The target is a transcriptional regulator from Ponticaulis.

Target sequence: MSDESKIIIEQMAALGQESRFRVFRHLMTAGPDGISAGALAEAMGIRPNTLSTHLGILSRCELIRARRDGRTLYYSANIEGVRDMLAGIVADCCNGHPEVCGVIDDVRVCS

Starting binder: MRKFLKRLLRLAEAEDYAELRRVAEKGMAFLAARAEGVEDYEEYEEYAQYFEEDEDEFAMMFTGGLLSLLRQGDYRSAAEFIRDELNA

Predicted complex (target, then binder):
Amino acid sequence: MSDESKIIIEQMAALGQESRFRVFRHLMTAGPDGISAGALAEAMGIRPNTLSTHLGILSRCELIRARRDGRTLYYSANIEGVRDMLAGIVADCCNGHPEVCGVIDDVRVCS
Amino acid sequence: MRKFLKRLLRLAEAEDYAELRRVAEKGMAFLAARAEGVEDYEEYEEYAQYFEEDEDEFAMMFTGGLLSLLRQGDYRSAAEFIRDELNA
């Protein structure tokens, strides 16, 4: 199994858990400055330990990124990672079905 | 986790970023394997010495953040992040 296929599989698995998917969606709407784990746990009403695991998993598969300010990391969605995941799904999963790719508007012309 | 942080900091101060990334990746893989109950991880004993089970969630978050900084090439922030945690 290629490394590119492995990361796409990990990314899909990471988003396939309801609580973790909601964390990811929250980060998609947070601004580019990001949000700390403490503030995120409070905002979403998620147990801190559960959130820590979610952030670790999402970071490992490159769906979110961290920015450091002082002693605190601030997390935001990694838009490039999300785009790469969607492009990989289209390239690998939709072989022979151009109607699927057409709905996404040809990923290589995205700006 | 203190031994792990000291190893990471030594690598960061030596500017051995390839090895720093490799060690951080292996620590993350170990933590993920332990979270799934997988015990046949090849380097299990080496990485098990680094982490108490009650700190695995924090260790995963810390190591994930560190890897994000390393992937961005922000080695100064990575070194400072490790140093700050050691001094906490």

All structures and binding effects here are computed by a model, not measured.

Binder G64 grazes target S59, while binder Q72 hydrogen-bonds to target R65 and the A66 backbone. True or false: compared with the starting parent sequence, G64->E/Q72->L changes predicted binding very little? True. The binder shifts, E64 meets target S52 and G56, and L72 loses the hydrogen bonds. Gains and losses may cancel, and the parent stays.

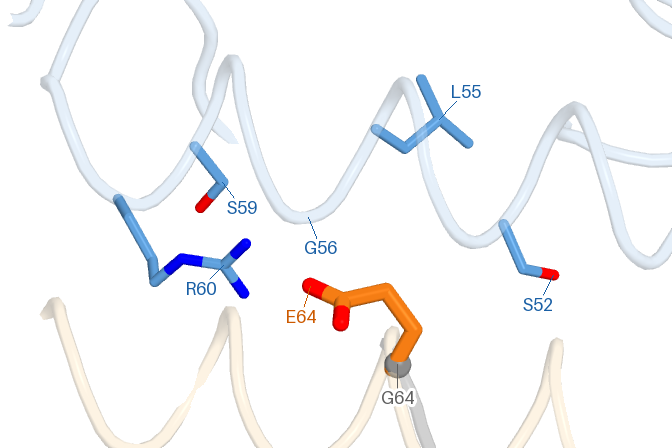
G64->E near target S52, G56 and S59, with old side chains gray, new ones orange and target residues blue. These views use one predicted model apiece and draw its polar contacts as dashes; the text goes by what most predictions agree on, which may be fewer bonds.

Binder R71 forms a salt bridge with target E62 and bonds to the S59 backbone; binder D84 pairs with target R68 and contacts target R71. Could you check whether R71->E/D84->N gives the target a stronger predicted partner? No, a much weaker one. The model cannot place this variant reliably. Reversing one charge and neutralizing another probably breaks both salt bridges.

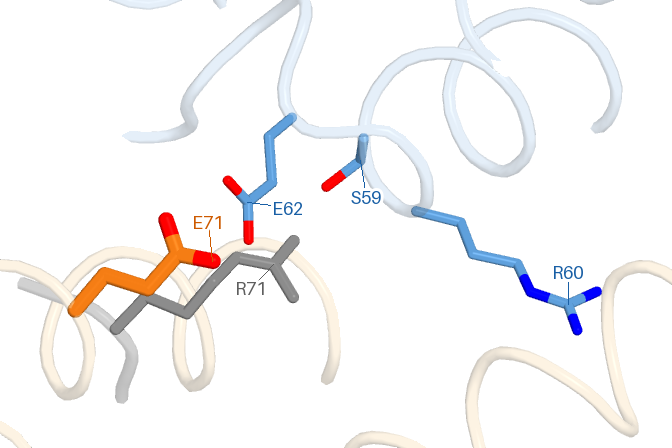
Binder R71->E near target S59, R60 and E62.

Binder A32 brushes target R60, and binder S68 hydrogen-bonds to the backbone of target A66. Does A32->G/S68->Y favour predicted binding or disfavour it? It disfavours it, and no dependable pose emerges. Tyrosine may be too bulky beside the target's strand, or glycine may loosen the binder's second helix.

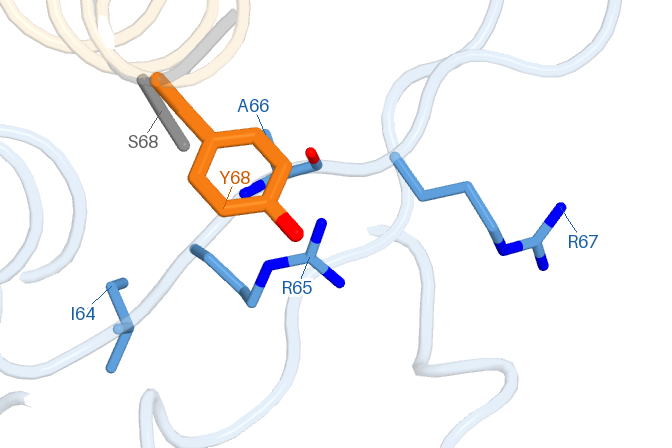
S68->Y near target I64, R65, A66 and R67.

Binder M61 rests against target S52 and L55, and binder D84 pairs with target R68. Does M61->Q/D84->L weaken the predicted interaction? Yes, greatly, leaving the binder's placement uncertain. A polar amide probably suits the L55 surface less well than methionine, and leucine cannot form a salt bridge.

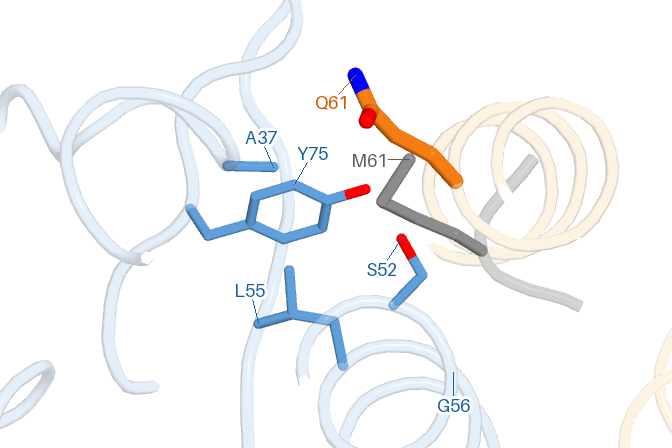
M61->Q near target S52, L55 and G56.

Binder F81 lies against target R68 and L73, beside the salt bridge from binder D84. True or false: F81->S/D84->N strengthens predicted binding? False; it gets far weaker, with no trustworthy pose. Losing a broad nonpolar ring and a negative charge together likely undermines the fifth helix's hold.

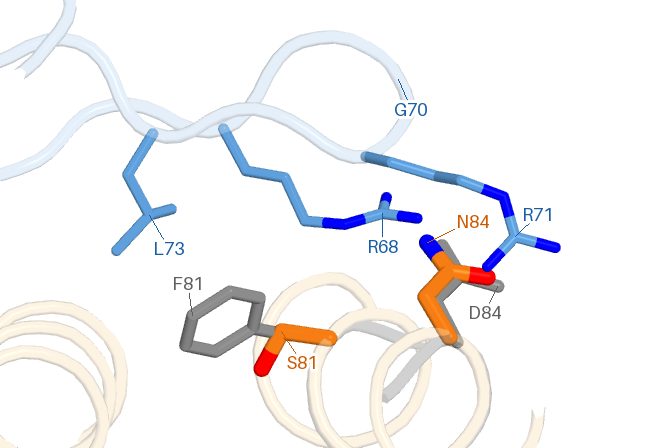
F81->S/D84->N near target R68, R71 and L73.

Binder M61 and F81 cover target L55 and L73, respectively. True or false: compared with the parent sequence, M61->H/F81->R changes predicted binding very little? False; it deteriorates sharply, and the model finds no convincing arrangement. Both nonpolar contacts become polar, and the new arginine may be repelled by target R68.

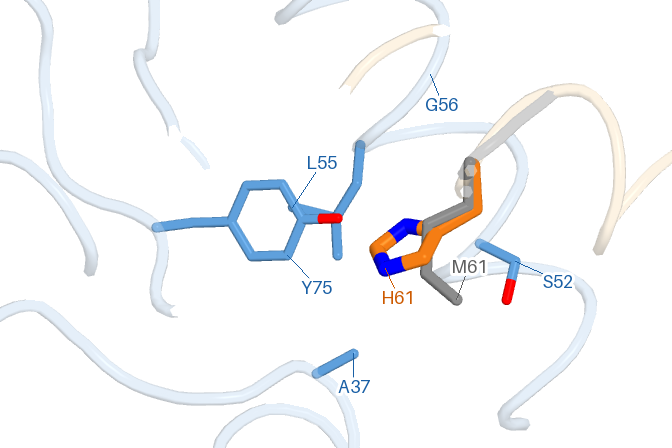
M61->H near target A37, S52 and L55.

Binder S68 bonds to the target's A66 backbone, and binder S77 touches target R68. Would you check whether S68->I/S77->E gives the target a stronger predicted partner? Yes, a much stronger one. In a shifted pose, I68 nestles against target L55, S59, A66 and Y75, while E77 forms a salt bridge with target R68. Filling a largely nonpolar patch and pairing a charge could both help, though the trial cannot separate them. This variant becomes the parent sequence.

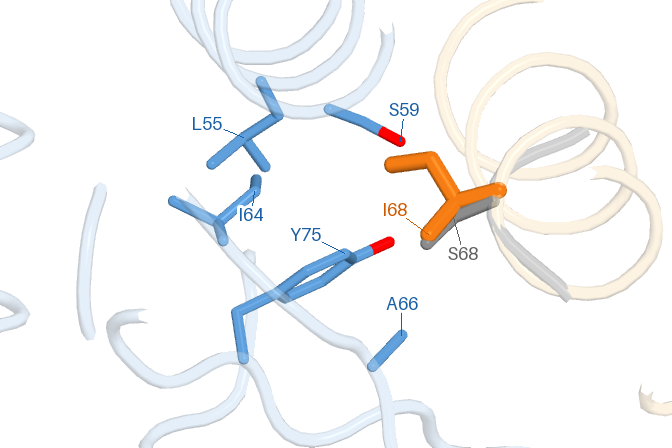
S68->I near target L55, S59, A66 and Y75.

Binder E19 has no lasting target contact, while binder E85 forms a salt bridge with target R71. Does E19->A/E85->Y favour predicted binding or disfavour it? It disfavours it. Y85 lies against that arginine and bonds to its backbone, but the charge pairing is gone. The cost could come from that exchange or indirectly from A19, which stays off the interface.

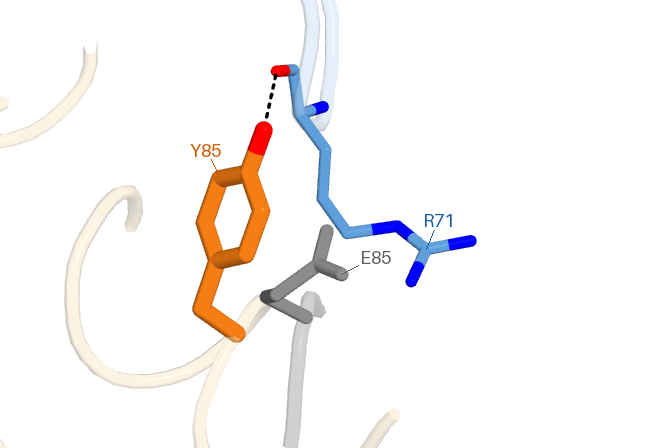
E85->Y beside target R71.

Binder L66 skims target L73, and binder R71 now hydrogen-bonds to target S59 while sitting near the like-charged target R60. Does L66->F/R71->Y weaken the predicted interaction? No, it is essentially unaffected, so the parent stays. F66 remains peripheral, and Y71 leans on target R60. Relief from charge repulsion may offset the lost hydrogen bond.

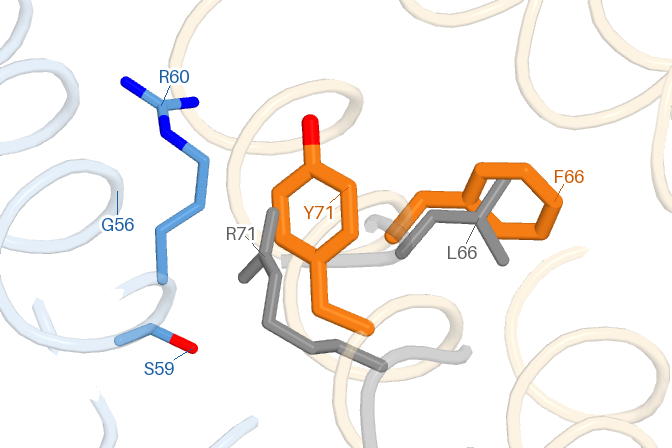
Binder L66->F/R71->Y with target G56, S59 and R60.

Binder E77 pairs with target R68, and binder F81 spans target R68, R71 and L73. True or false: E77->P/F81->L strengthens predicted binding? False; it gets much weaker. The pose shifts, and both new residues touch only target R68. Proline removes the salt bridge and may disturb the helix, while leucine covers less surface than phenylalanine.

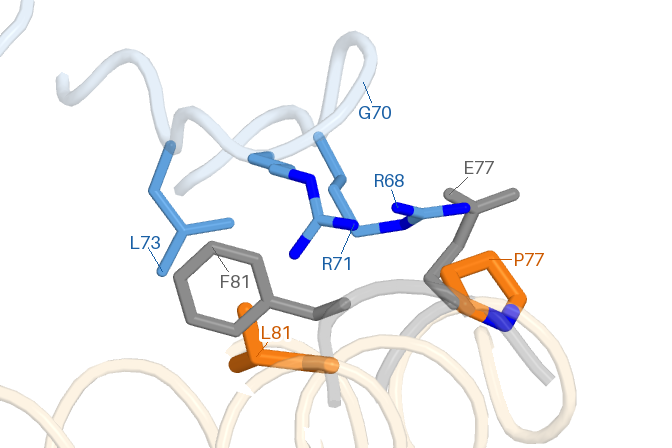
E77->P/F81->L near target R68, R71 and L73.

Binder M60 touches target N49 and makes a backbone hydrogen bond with target S52; binder E85 pairs with target R71. True or false: compared with the parent sequence, M60->S/E85->W changes predicted binding very little? True, and the parent is kept. S60 preserves both contacts, suggesting methionine's length is dispensable. W85 rests on target R71 and bonds to its backbone, so the salt bridge here appears replaceable.

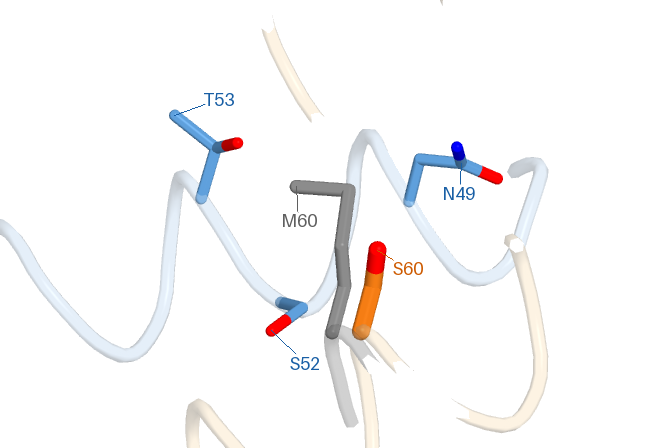
M60->S near target N49, S52 and T53.

Binder D56 makes no consistent target contact, and binder G64 only grazes target S52. Could you check whether D56->E/G64->T gives the target a stronger predicted partner? Yes, a stronger one. T64 settles against target S52, E56 just reaches target N49, and binder M61 gains target L51. Threonine may fill a small gap, and both replacements generally suit a helix better than the originals. Both carry forward into the new parent sequence.

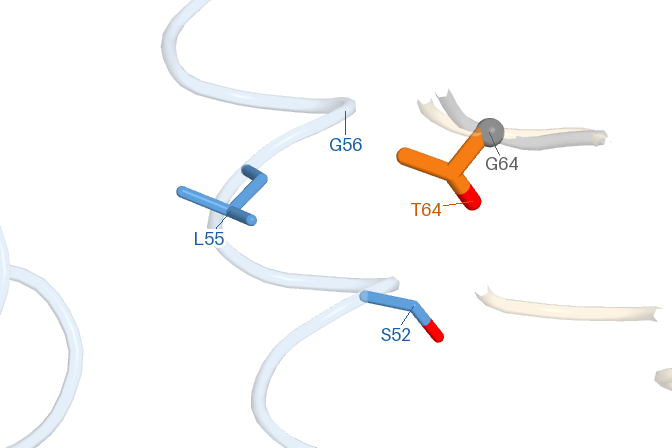
G64->T near target S52, L55 and G56.

Binder L69 sits against target L73, and binder E80 against target R68. Does L69->R/E80->D favour predicted binding or disfavour it? It strongly disfavours it, and no reliable pose results. Arginine brings positive charge to a nonpolar contact near the target's own arginines, a likely mismatch, though the shorter D80 may contribute.

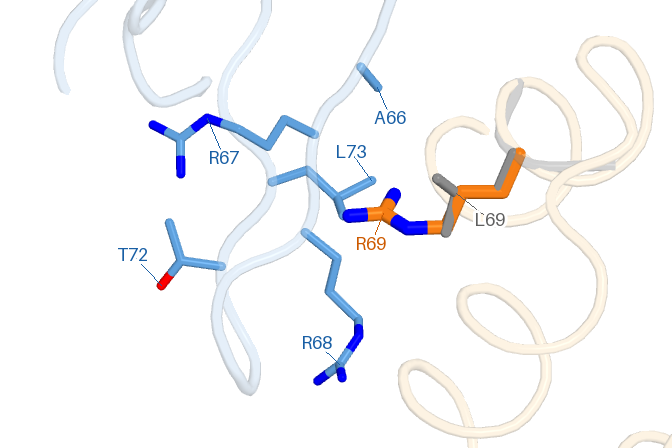
L69->R near target A66, R68 and L73.

Binder E77 and D84 each form a salt bridge with target R68. Does E77->L/D84->E weaken the predicted interaction? Yes, severely. Both replacements make only glancing contact, and binder F81 loses target R71. E84 keeps its charge but not its salt bridge, which suggests that reach and geometry also matter.

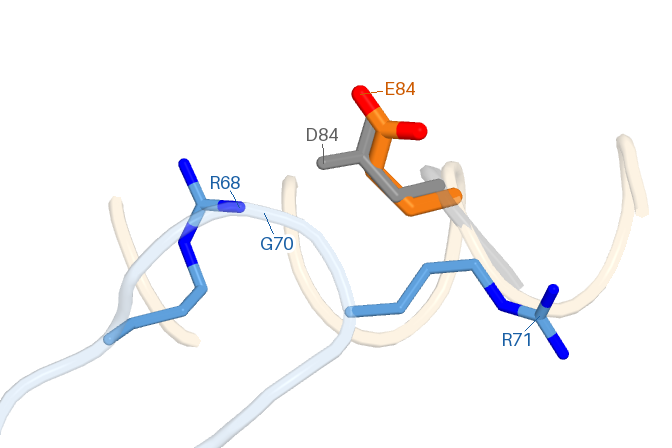
D84->E near target R68, G70 and R71.

Binder Q72 touches target R65 and bonds to the A66 backbone, while binder E77 pairs with target R68. True or false: Q72->E/E77->M strengthens predicted binding? False; it gets far weaker. E72 keeps its contacts, but M77 scarcely reaches the arginine. The lost pairing at 77 is the likelier cause, even though binder E80 picks up a salt bridge with target R68.

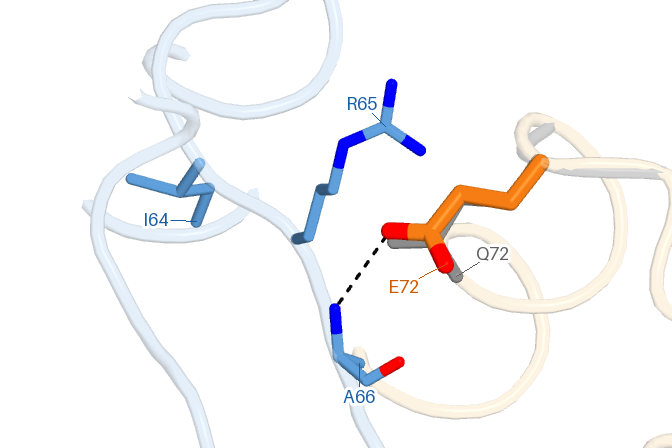
Q72->E near target I64, R65 and A66.

Binder E57 touches target P48, and binder I68 fits against target L55, S59 and Y75. True or false: compared with the parent sequence, E57->Y/I68->T changes predicted binding very little? False; it deteriorates. Y57 still meets target P48. T68 hydrogen-bonds to target S59 and adds neighbours but leaves target L55. Nonpolar bulk may be worth more here than a hydrogen bond, though Y57 could share the blame.

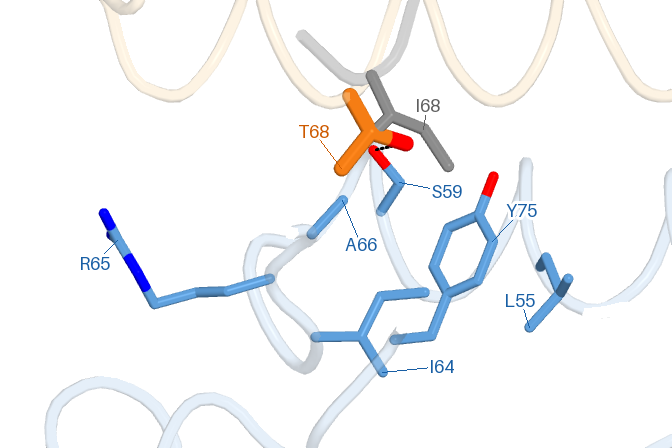
I68->T near target L55, S59, A66 and Y75.

Binder Q72 bonds to the target's A66 backbone, and binder E77 pairs with target R68. Can you check whether Q72->I/E77->D gives the target a stronger predicted partner? No, a far weaker one. D77 keeps the salt bridge, but I72 loses the hydrogen bond, and binder R71 leaves target S59. Isoleucine's inability to bond may matter, or the shorter acid may strain the fit.

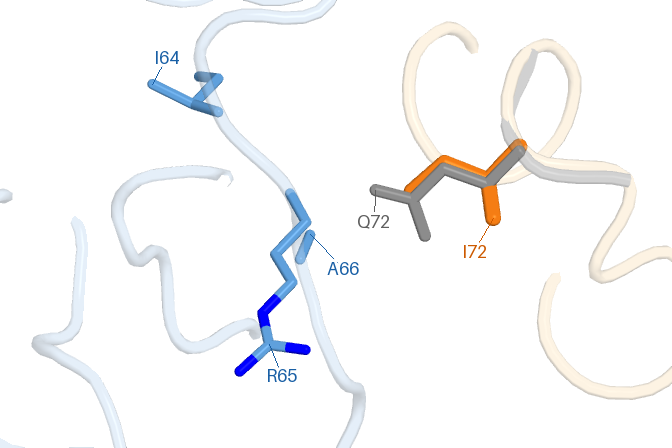
Q72->I near target I64, R65 and A66.

The best design carries D56->E/G64->T/S68->I/S77->E and is predicted to bind far better than the start, with a confidently modelled interface.

Final binder: MRKFLKRLLRLAEAEDYAELRRVAEKGMAFLAARAEGVEDYEEYEEYAQYFEEDEEEFAMMFTTGLLILLRQGDYREAAEFIRDELNA

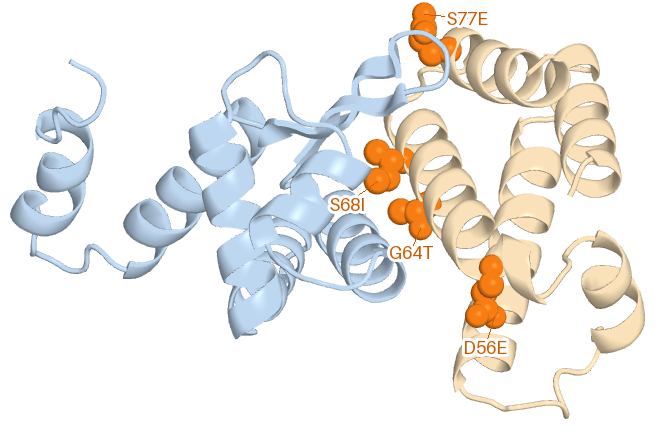
The final complex, with the target pale blue, the binder pale orange and mutated side chains as orange spheres.

The predictions favour a binder that combines nonpolar packing with well-placed acids, although paired mutations leave each residue's share uncertain. On the binder's fourth helix, they favour methionine at 61 against target A37, P48, L51 and S52, a compact threonine at 64, isoleucine at 68 against target L55 and Y75, and leucine at 69 against target L73. Glutamine at 72 supplies a hydrogen bond to the target's A66 backbone.

On the fifth helix, they favour glutamate at 77 and aspartate at 84 to pair with target R68, and phenylalanine at 81 to cover target R68, R71 and L73. Binder positions 60, 66, 71 and 85 look more tolerant, though not of every replacement.

The changes to avoid, on these predictions, are polar or charged substitutions at binder 61, 69 and 81, tyrosine or threonine at 68, and removing or resizing the acids at 77 and 84.